A methionine on a short strand, with a cysteine beside it and another a few residues earlier, marked the site on this archaeal FeS cluster biogenesis domain-containing protein. Its designed partner was an 83-residue minibinder.

Target sequence: MEIRVGKGSVTIDDKILERVGKNFIVLKLTTESGPCTDAMCQIITTAEAEIKDSIDPDLLTFQLSGGYLAMDPAVYRSIDRGRQSVSIRAGRKSPLTVRNFSFVQ

Starting binder: DPRFRPFELPEELFDGIADEYRNRKPDRGEVTVRDRRGRRYDLVIRRDPESPDVLQVDVFLIRDRDGRPVPVFLGTFLFRLRQ

A model of the two together, with the target as the first chain:
Amino acid sequence: MEIRVGKGSVTIDDKILERVGKNFIVLKLTTESGPCTDAMCQIITTAEAEIKDSIDPDLLTFQLSGGYLAMDPAVYRSIDRGRQSVSIRAGRKSPLTVRNFSFVQ
Amino acid sequence: DPRFRPFELPEELFDGIADEYRNRKPDRGEVTVRDRRGRRYDLVIRRDPESPDVLQVDVFLIRDRDGRPVPVFLGTFLFRLRQ
């Protein structure tokens, strides 16, 4: 299923749509370790996804077939301004993974 | 459209930030770095008092506009300090 997010999109696997039911897929900013020197490592801003039964009221929401996609405004801005084709994927029992997201300052 | 691509921190800037921290260990400061093509970047270094092991760096590209240096904000970058 492909959801339009401003000038970009989010694609969600059908298996995830079944798992979410009437709940929320939440996209939020998170951090990962980036390249390092001996003095410091870069902290990379990226996105993570999680299924939740409730959300902060400040999140932007989009209707799915049964549930909702919710995201931080900064996630929306990044997908929109970057015209990004983001995908949310999962293995059978693994956490959701977010692909093709790049944070836009 | 290339205008909408996120700015990736060049290796020269990362190395310059690391060198400045290693040498001076600033809690706050401004650093100028040049890339291989001679472009000037001004870096504003801050430390978050709530996360003292995290360095915040605002990156500005300095362009010449009619003989005046004009900063163009490229982003804020975060670094975890090592022992």

All structures were modelled, and every verdict on binding came from a prediction about the interface rather than a measurement.

At the start, binder strand 4 paired its backbone with target C41 and I43, while binder helix 1 lay over target P35 to C41. Each design was made from, and compared with, the best so far, called the reference. Below, mutated residues are the binder's, and the residues they contact are the target's.

D1N/D15Q/R80L changed D1, which had no steady partner, D15, which grazed T37, and R80, which hydrogen-bonded to C41 through the backbone and leaned on I43. The design underperformed in silico. L80 kept both contacts, Q15 still grazed T37 and N1 brushed R99, so the contacts did not explain the loss.

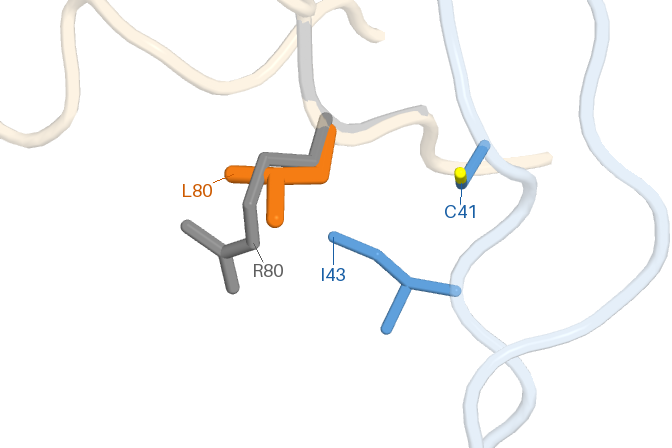
R80L beside target C41 and I43, with the old side chain gray, the new one orange and target residues blue. Each close-up shows one of several predicted models, with close polar atoms joined by dashes; the text counts only contacts that most of the models share.

D1N/D15S/L78Y/R82Q altered the same aspartates, along with L78, paired with I43, and R82, which hydrogen-bonded to the T37 backbone and lay along A39 to C41. It was predicted to be probably harmful. Y78 added F103 and Q105 as partners, but Q82 lost T37 and C41, perhaps for want of arginine's reach.

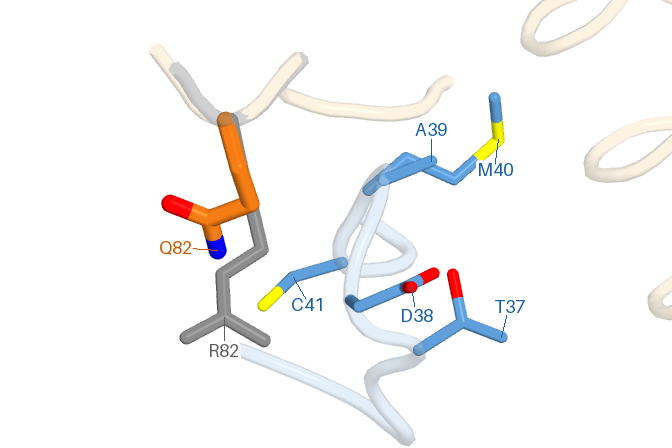
R82Q with target residues T37 to C41.

F77Q replaced a strand 4 phenylalanine that only skimmed Q42 and Q105. The calculation favored it, and it became the reference. Q77 hydrogen-bonded to Q42, binder T76 paired with the target F103 backbone, and binder Q56 and F73 reached target Q105 and V104. An amide apparently suited this polar spot better than a loosely placed ring.

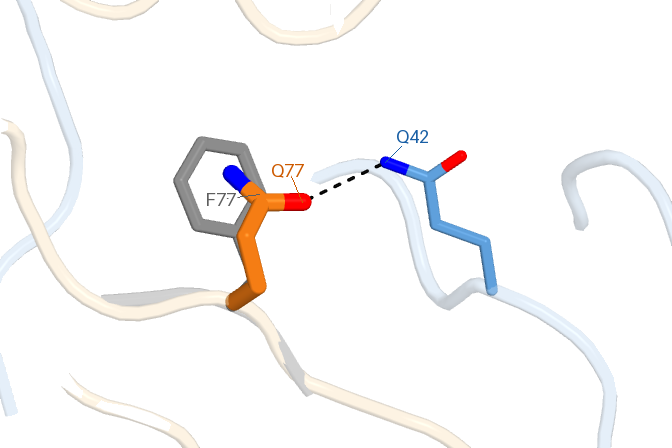
F77Q next to target Q42.

K25N/Q77F/L78D changed the noncontacting K25, the Q42 partner Q77, and L78, which now rested against I43 and F103. It was predicted to weaken binding. F77 lost the hydrogen bond, and D78 kept the backbone pairing but left F103. Both the reversion and a charge beside nonpolar side chains may have contributed.

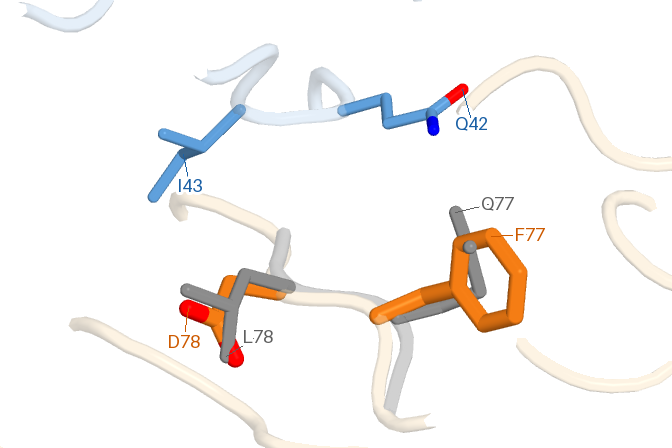
L78D and Q77F with target Q42 and I43.

L78T alone changed the leucine bridging I43 and F103. The calculation disfavored it. T78 still paired with I43 but did not reach F103, and binder V54 and L55 lost target I43 and M40. Although threonine suits strands, this position seemed to need a larger nonpolar side chain.

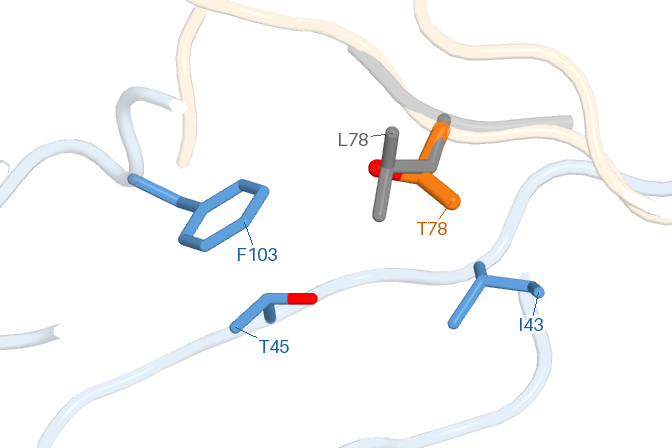
L78T among target I43, T45 and F103.

P6S/S51D/V54I involved loop residue P6, whose backbone bonded to Q42, the noncontacting S51, and V54, which lay against I43. It outperformed the reference in silico and replaced it. S6 added a hydrogen bond to the T45 backbone, D51 stayed clear, and I54 merely brushed I43. Serine can donate hydrogen bonds where proline cannot, a plausible cause that was not isolated.

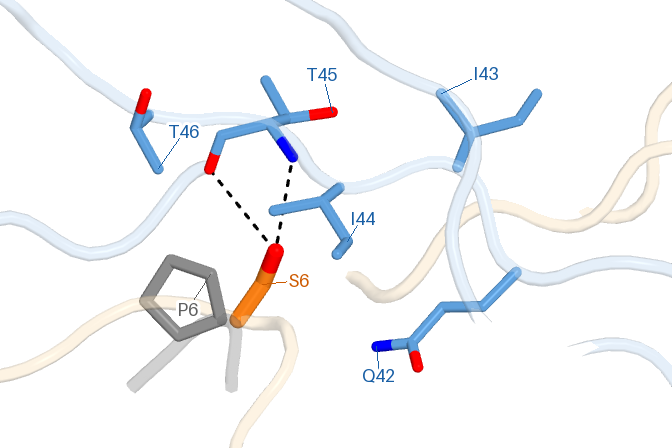
P6S alongside target Q42 to T46.

In R3K/T76M/L81M, R3 had grazed V98 and R99, T76 had gripped F103 to Q105 through hydrogen bonds and close contact, and L81 had touched M40. The design was predicted to weaken binding greatly. The pose shifted, M76 retained only a contact with Q105, M81 scarcely met M40, and binder F14 left target P35 to T37. A flexible methionine, lacking threonine's hydroxyl, may have released the target's tail.

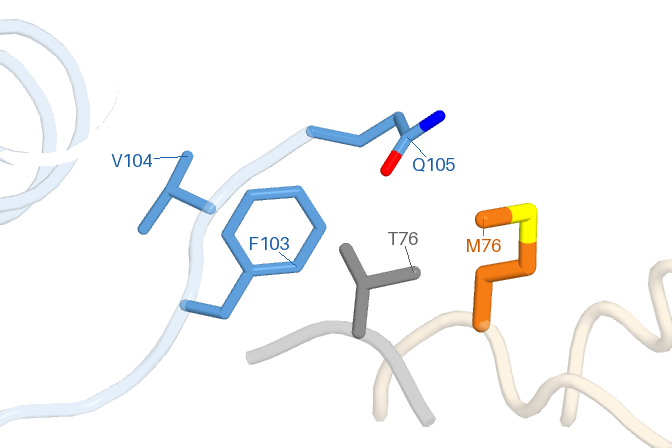
T76M with target F103, V104 and Q105.

F14R/R28Y/G75L changed F14 of helix 1, which covered P35, C36, T37 and M40, along with the noncontacting R28 and G75, at the fringe of F103 and V104. It underperformed in silico. R14 kept only P35, while the other two positions remained peripheral. Trading a broad aromatic face for a charge was the likeliest cost.

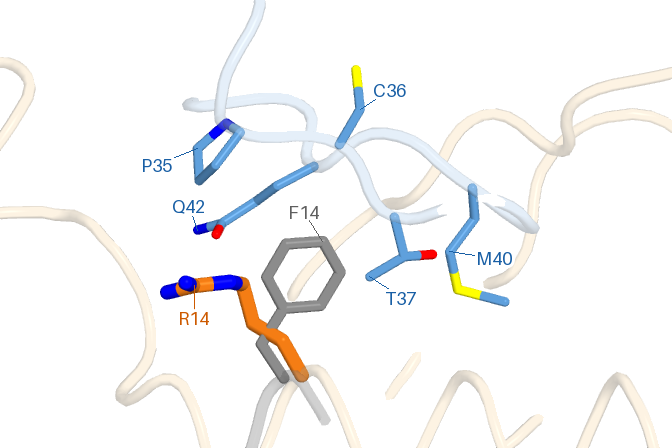
F14R near target P35, C36, T37, M40 and Q42.

L9E/L74R/R82S replaced leucines that brushed Q42 and S102, respectively, and the arginine spanning T37 to C41. The calculation strongly disfavored it. In a shifted pose, S82 hydrogen-bonded to the D38 and A39 backbones but lost T37, M40 and C41. As with glutamine, shorter reach may have mattered, though the new charges could also have contributed.

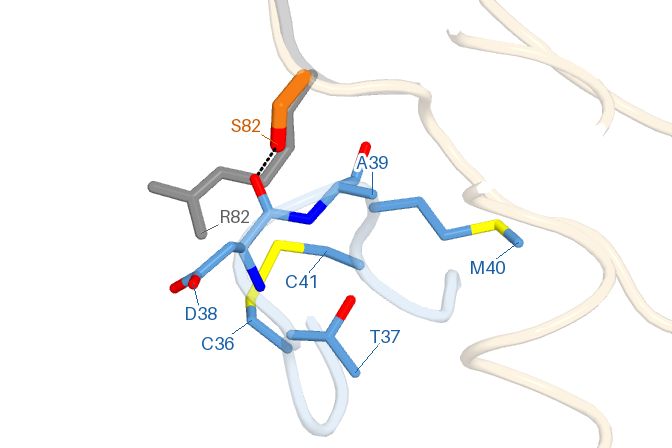
R82S beside target C36 to C41.

R3H/F7Q/A18L/L74I altered F7, which rested on I44, and residues making only glancing contact: R3 with V98 and R99, A18 with T37 and M40, and L74 with S102. It was predicted to be harmful. Q7 kept I44 and L18 pressed on T37 and M40, but binder F14 lost target P35 and C36, and binder I17 lost M40. The added bulk may have displaced its helix neighbors.

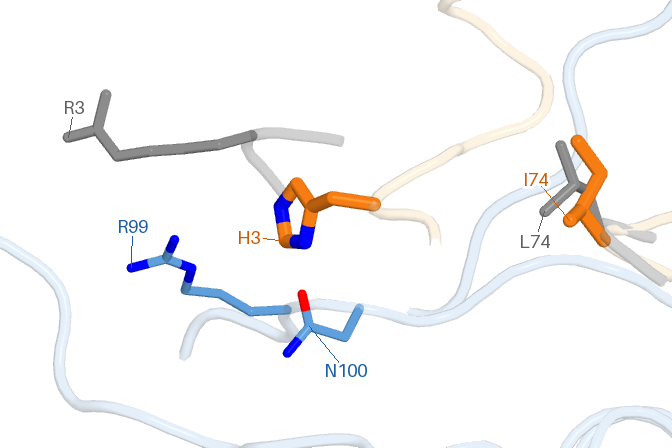
R3H and L74I, with target R99 and N100.

P2Y/S6Q/T76R changed the noncontacting P2, S6, bonded to Q42 and T45, and T76, the partner of F103 to Q105. The calculation disfavored it. The pose moved, Q6 kept the T45 bond, and R76 retained only a backbone bond to Q105. Like methionine, arginine seemed to fit poorly where compact threonine had paired with F103.

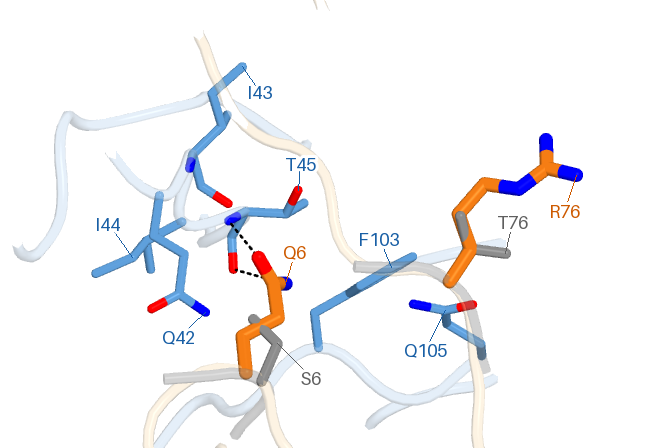
S6Q and T76R with target Q42 to T45, F103 and Q105.

F79A removed a strand 4 ring that lay across M40, C41 and Q42. This was predicted to weaken binding. A79 hardly reached them, binder Y21 lost target M40, and binder F14 lost target P35 and C36. The ring probably both filled space and helped seat the helix.

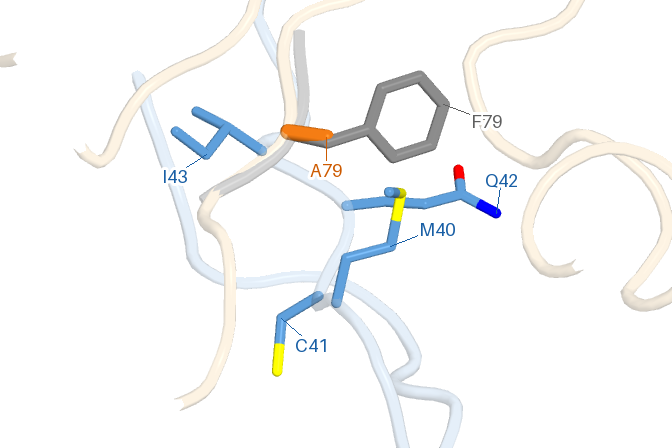
F79A facing target M40 to I43.

G16A/G75L replaced a noncontacting glycine in helix 1 and the strand 4 glycine near F103 and V104. The pair was predicted to be helpful and was carried forward. Neither new side chain made firm contact, but binder F4 gained target T97 and binder S6 gained target N100 and F101, while binder Q77 lost its bond to Q42. Replacing glycines may have steadied the fold. G75L had also accompanied F14R, which made it a less likely cause of that earlier loss.

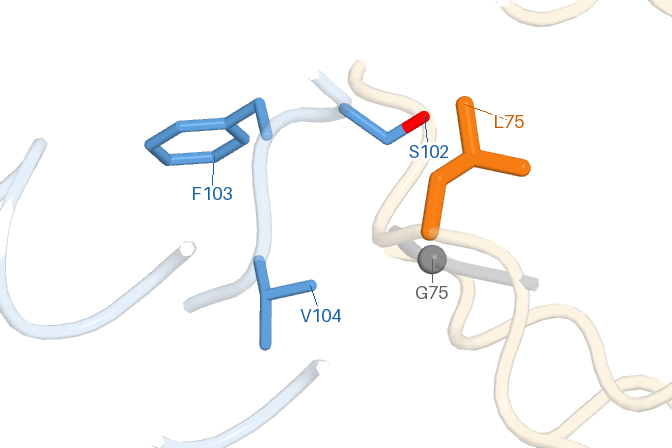
G75L near target S102, F103 and V104.

Y21W enlarged a helix 1 aromatic that rested on M40. It was predicted to be harmless but no improvement, and the reference stood. W21 also met M40, suggesting that either ring could serve.

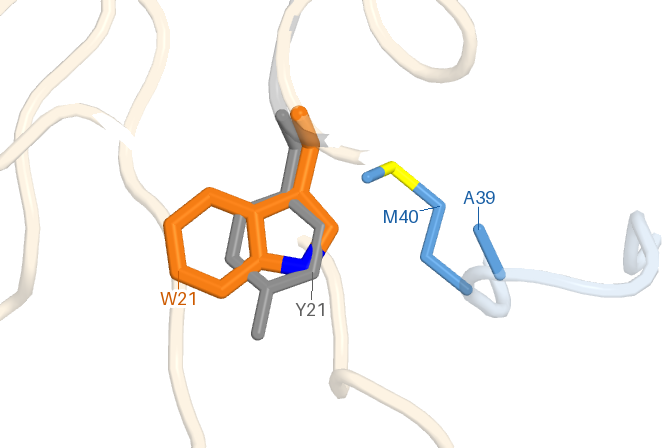
Y21W beside target A39 and M40.

F79I put a branched aliphatic side chain in place of the ring over M40, C41 and Q42. It underperformed in silico. I79 held only M40, which binder I17 and L55 no longer touched. Together with alanine, this suggested that the position needed phenylalanine's breadth as well as its nonpolar character.

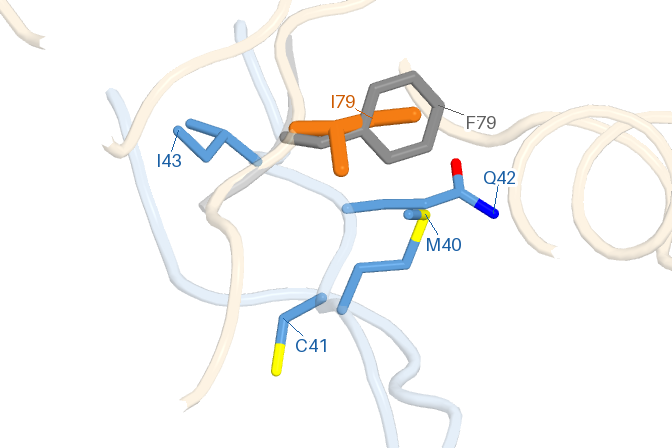
F79I with target M40 to I43.

L55I/Q77R changed L55 of strand 3, an M40 contact, and Q77, by then hydrogen-bonded to the I43 backbone. The design was predicted to be harmful. I55 kept M40 and R77 bonded to Q42, but binder F4 and S6 lost their recently gained partners. A bond to Q42 was evidently not sufficient, although neither mutation could be blamed alone.

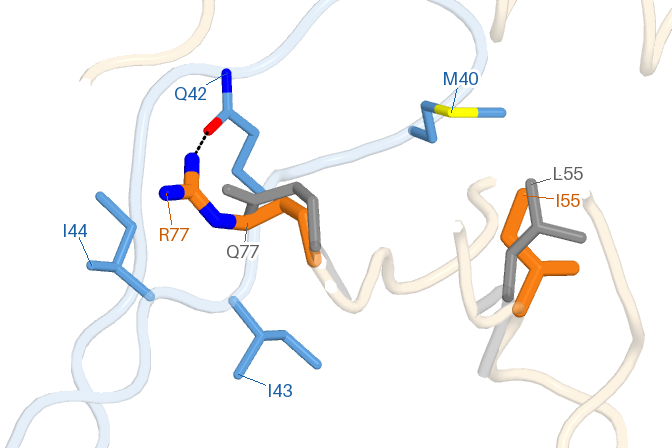
Q77R and L55I with target M40 and Q42 to I44.

R5N/Y21W/T32E/F73P changed the noncontacting R5 and T32, Y21 on M40, and loop residue F73 on V104. The calculation favored it, making it the reference. W21 and P73 kept those partners, and N5 brushed N100. Binder F7, A18 and V72 gained target S102, T37 and G82, respectively. Since Y21W alone had been neutral, the benefit probably involved the other mutations, perhaps through proline shaping its loop.

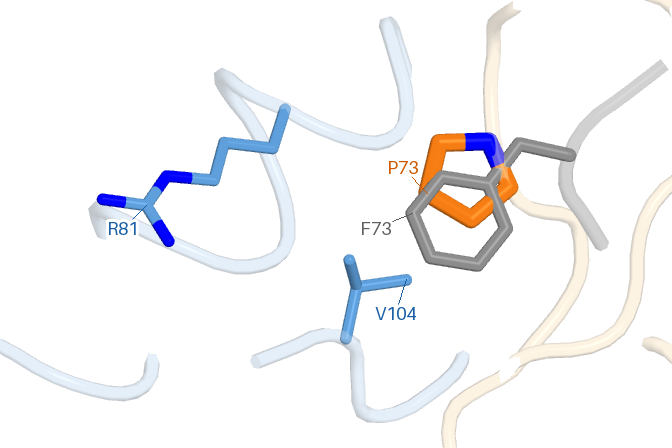
F73P with target R81 and V104.

R46K/L74Y/L81M altered R46, which grazed Q105, L74, which skimmed S102 and V104, and the M40 contact L81. It underperformed by a wide margin in silico. M81 still met M40, but binder F7 lost its bond to target S102, and binder F14 left target P35 and C36. The small local changes did not explain so large a drop. L81M had now appeared in two strongly disfavored designs, though never alone.

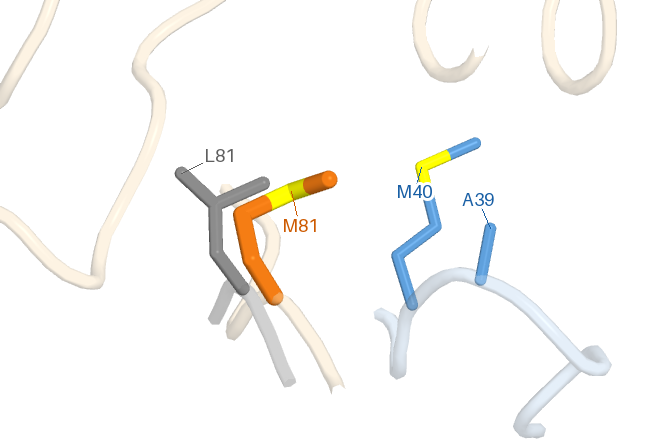
L81M beside target A39 and M40.

The best design overall carried R5N/P6S/G16A/Y21W/T32E/S51D/V54I/F73P/G75L/F77Q and was predicted to bind far better than the starting binder.

Final sequence: DPRFNSFELPEELFDAIADEWRNRKPDRGEVEVRDRRGRRYDLVIRRDPEDPDILQVDVFLIRDRDGRPVPVPLLTQLFRLRQ

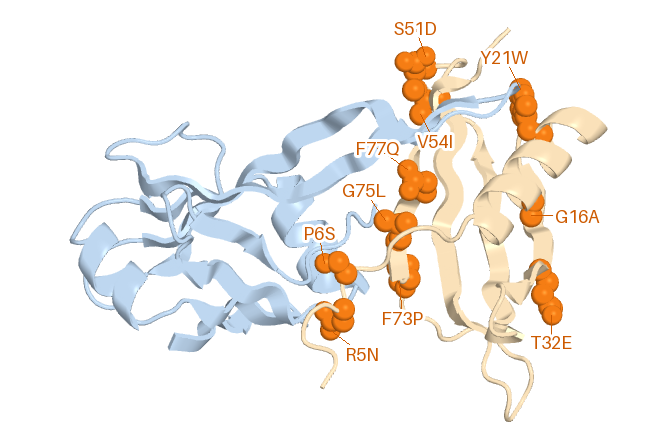
The final complex, with the target pale blue, the binder pale orange and side chains that differ from the start shown as orange spheres.

The predictions favored a binder that surrounded target M40 with nonpolar side chains, supplied here by F14, I17, W21, L55, F79 and L81. Phenylalanine was preferred at binder position 79 and probably at 14, whereas either tyrosine or tryptophan served at 21. Binder F14 lost target P35 and C36 in every strongly disfavored design.

Binder positions 76, 78, 80 and 82 provided backbone pairing with target F103, I43, C41 and A39. Along this stretch, the calculation favored compact threonine at 76, glutamine over phenylalanine at 77, leucine bridging target I43 and F103 at 78, and a long arginine at 82. At the edges, binder R22 formed a salt bridge with target D38, and binder S6 offered a hydrogen bond to the target backbone.

The clearest predicted liabilities were smaller side chains at binder positions 78 and 79. On the less certain evidence of combined mutations, the predictions also argued against long side chains at 76, shorter ones at 82, charge at 14 or 78, bulk at 18 and methionine at 81.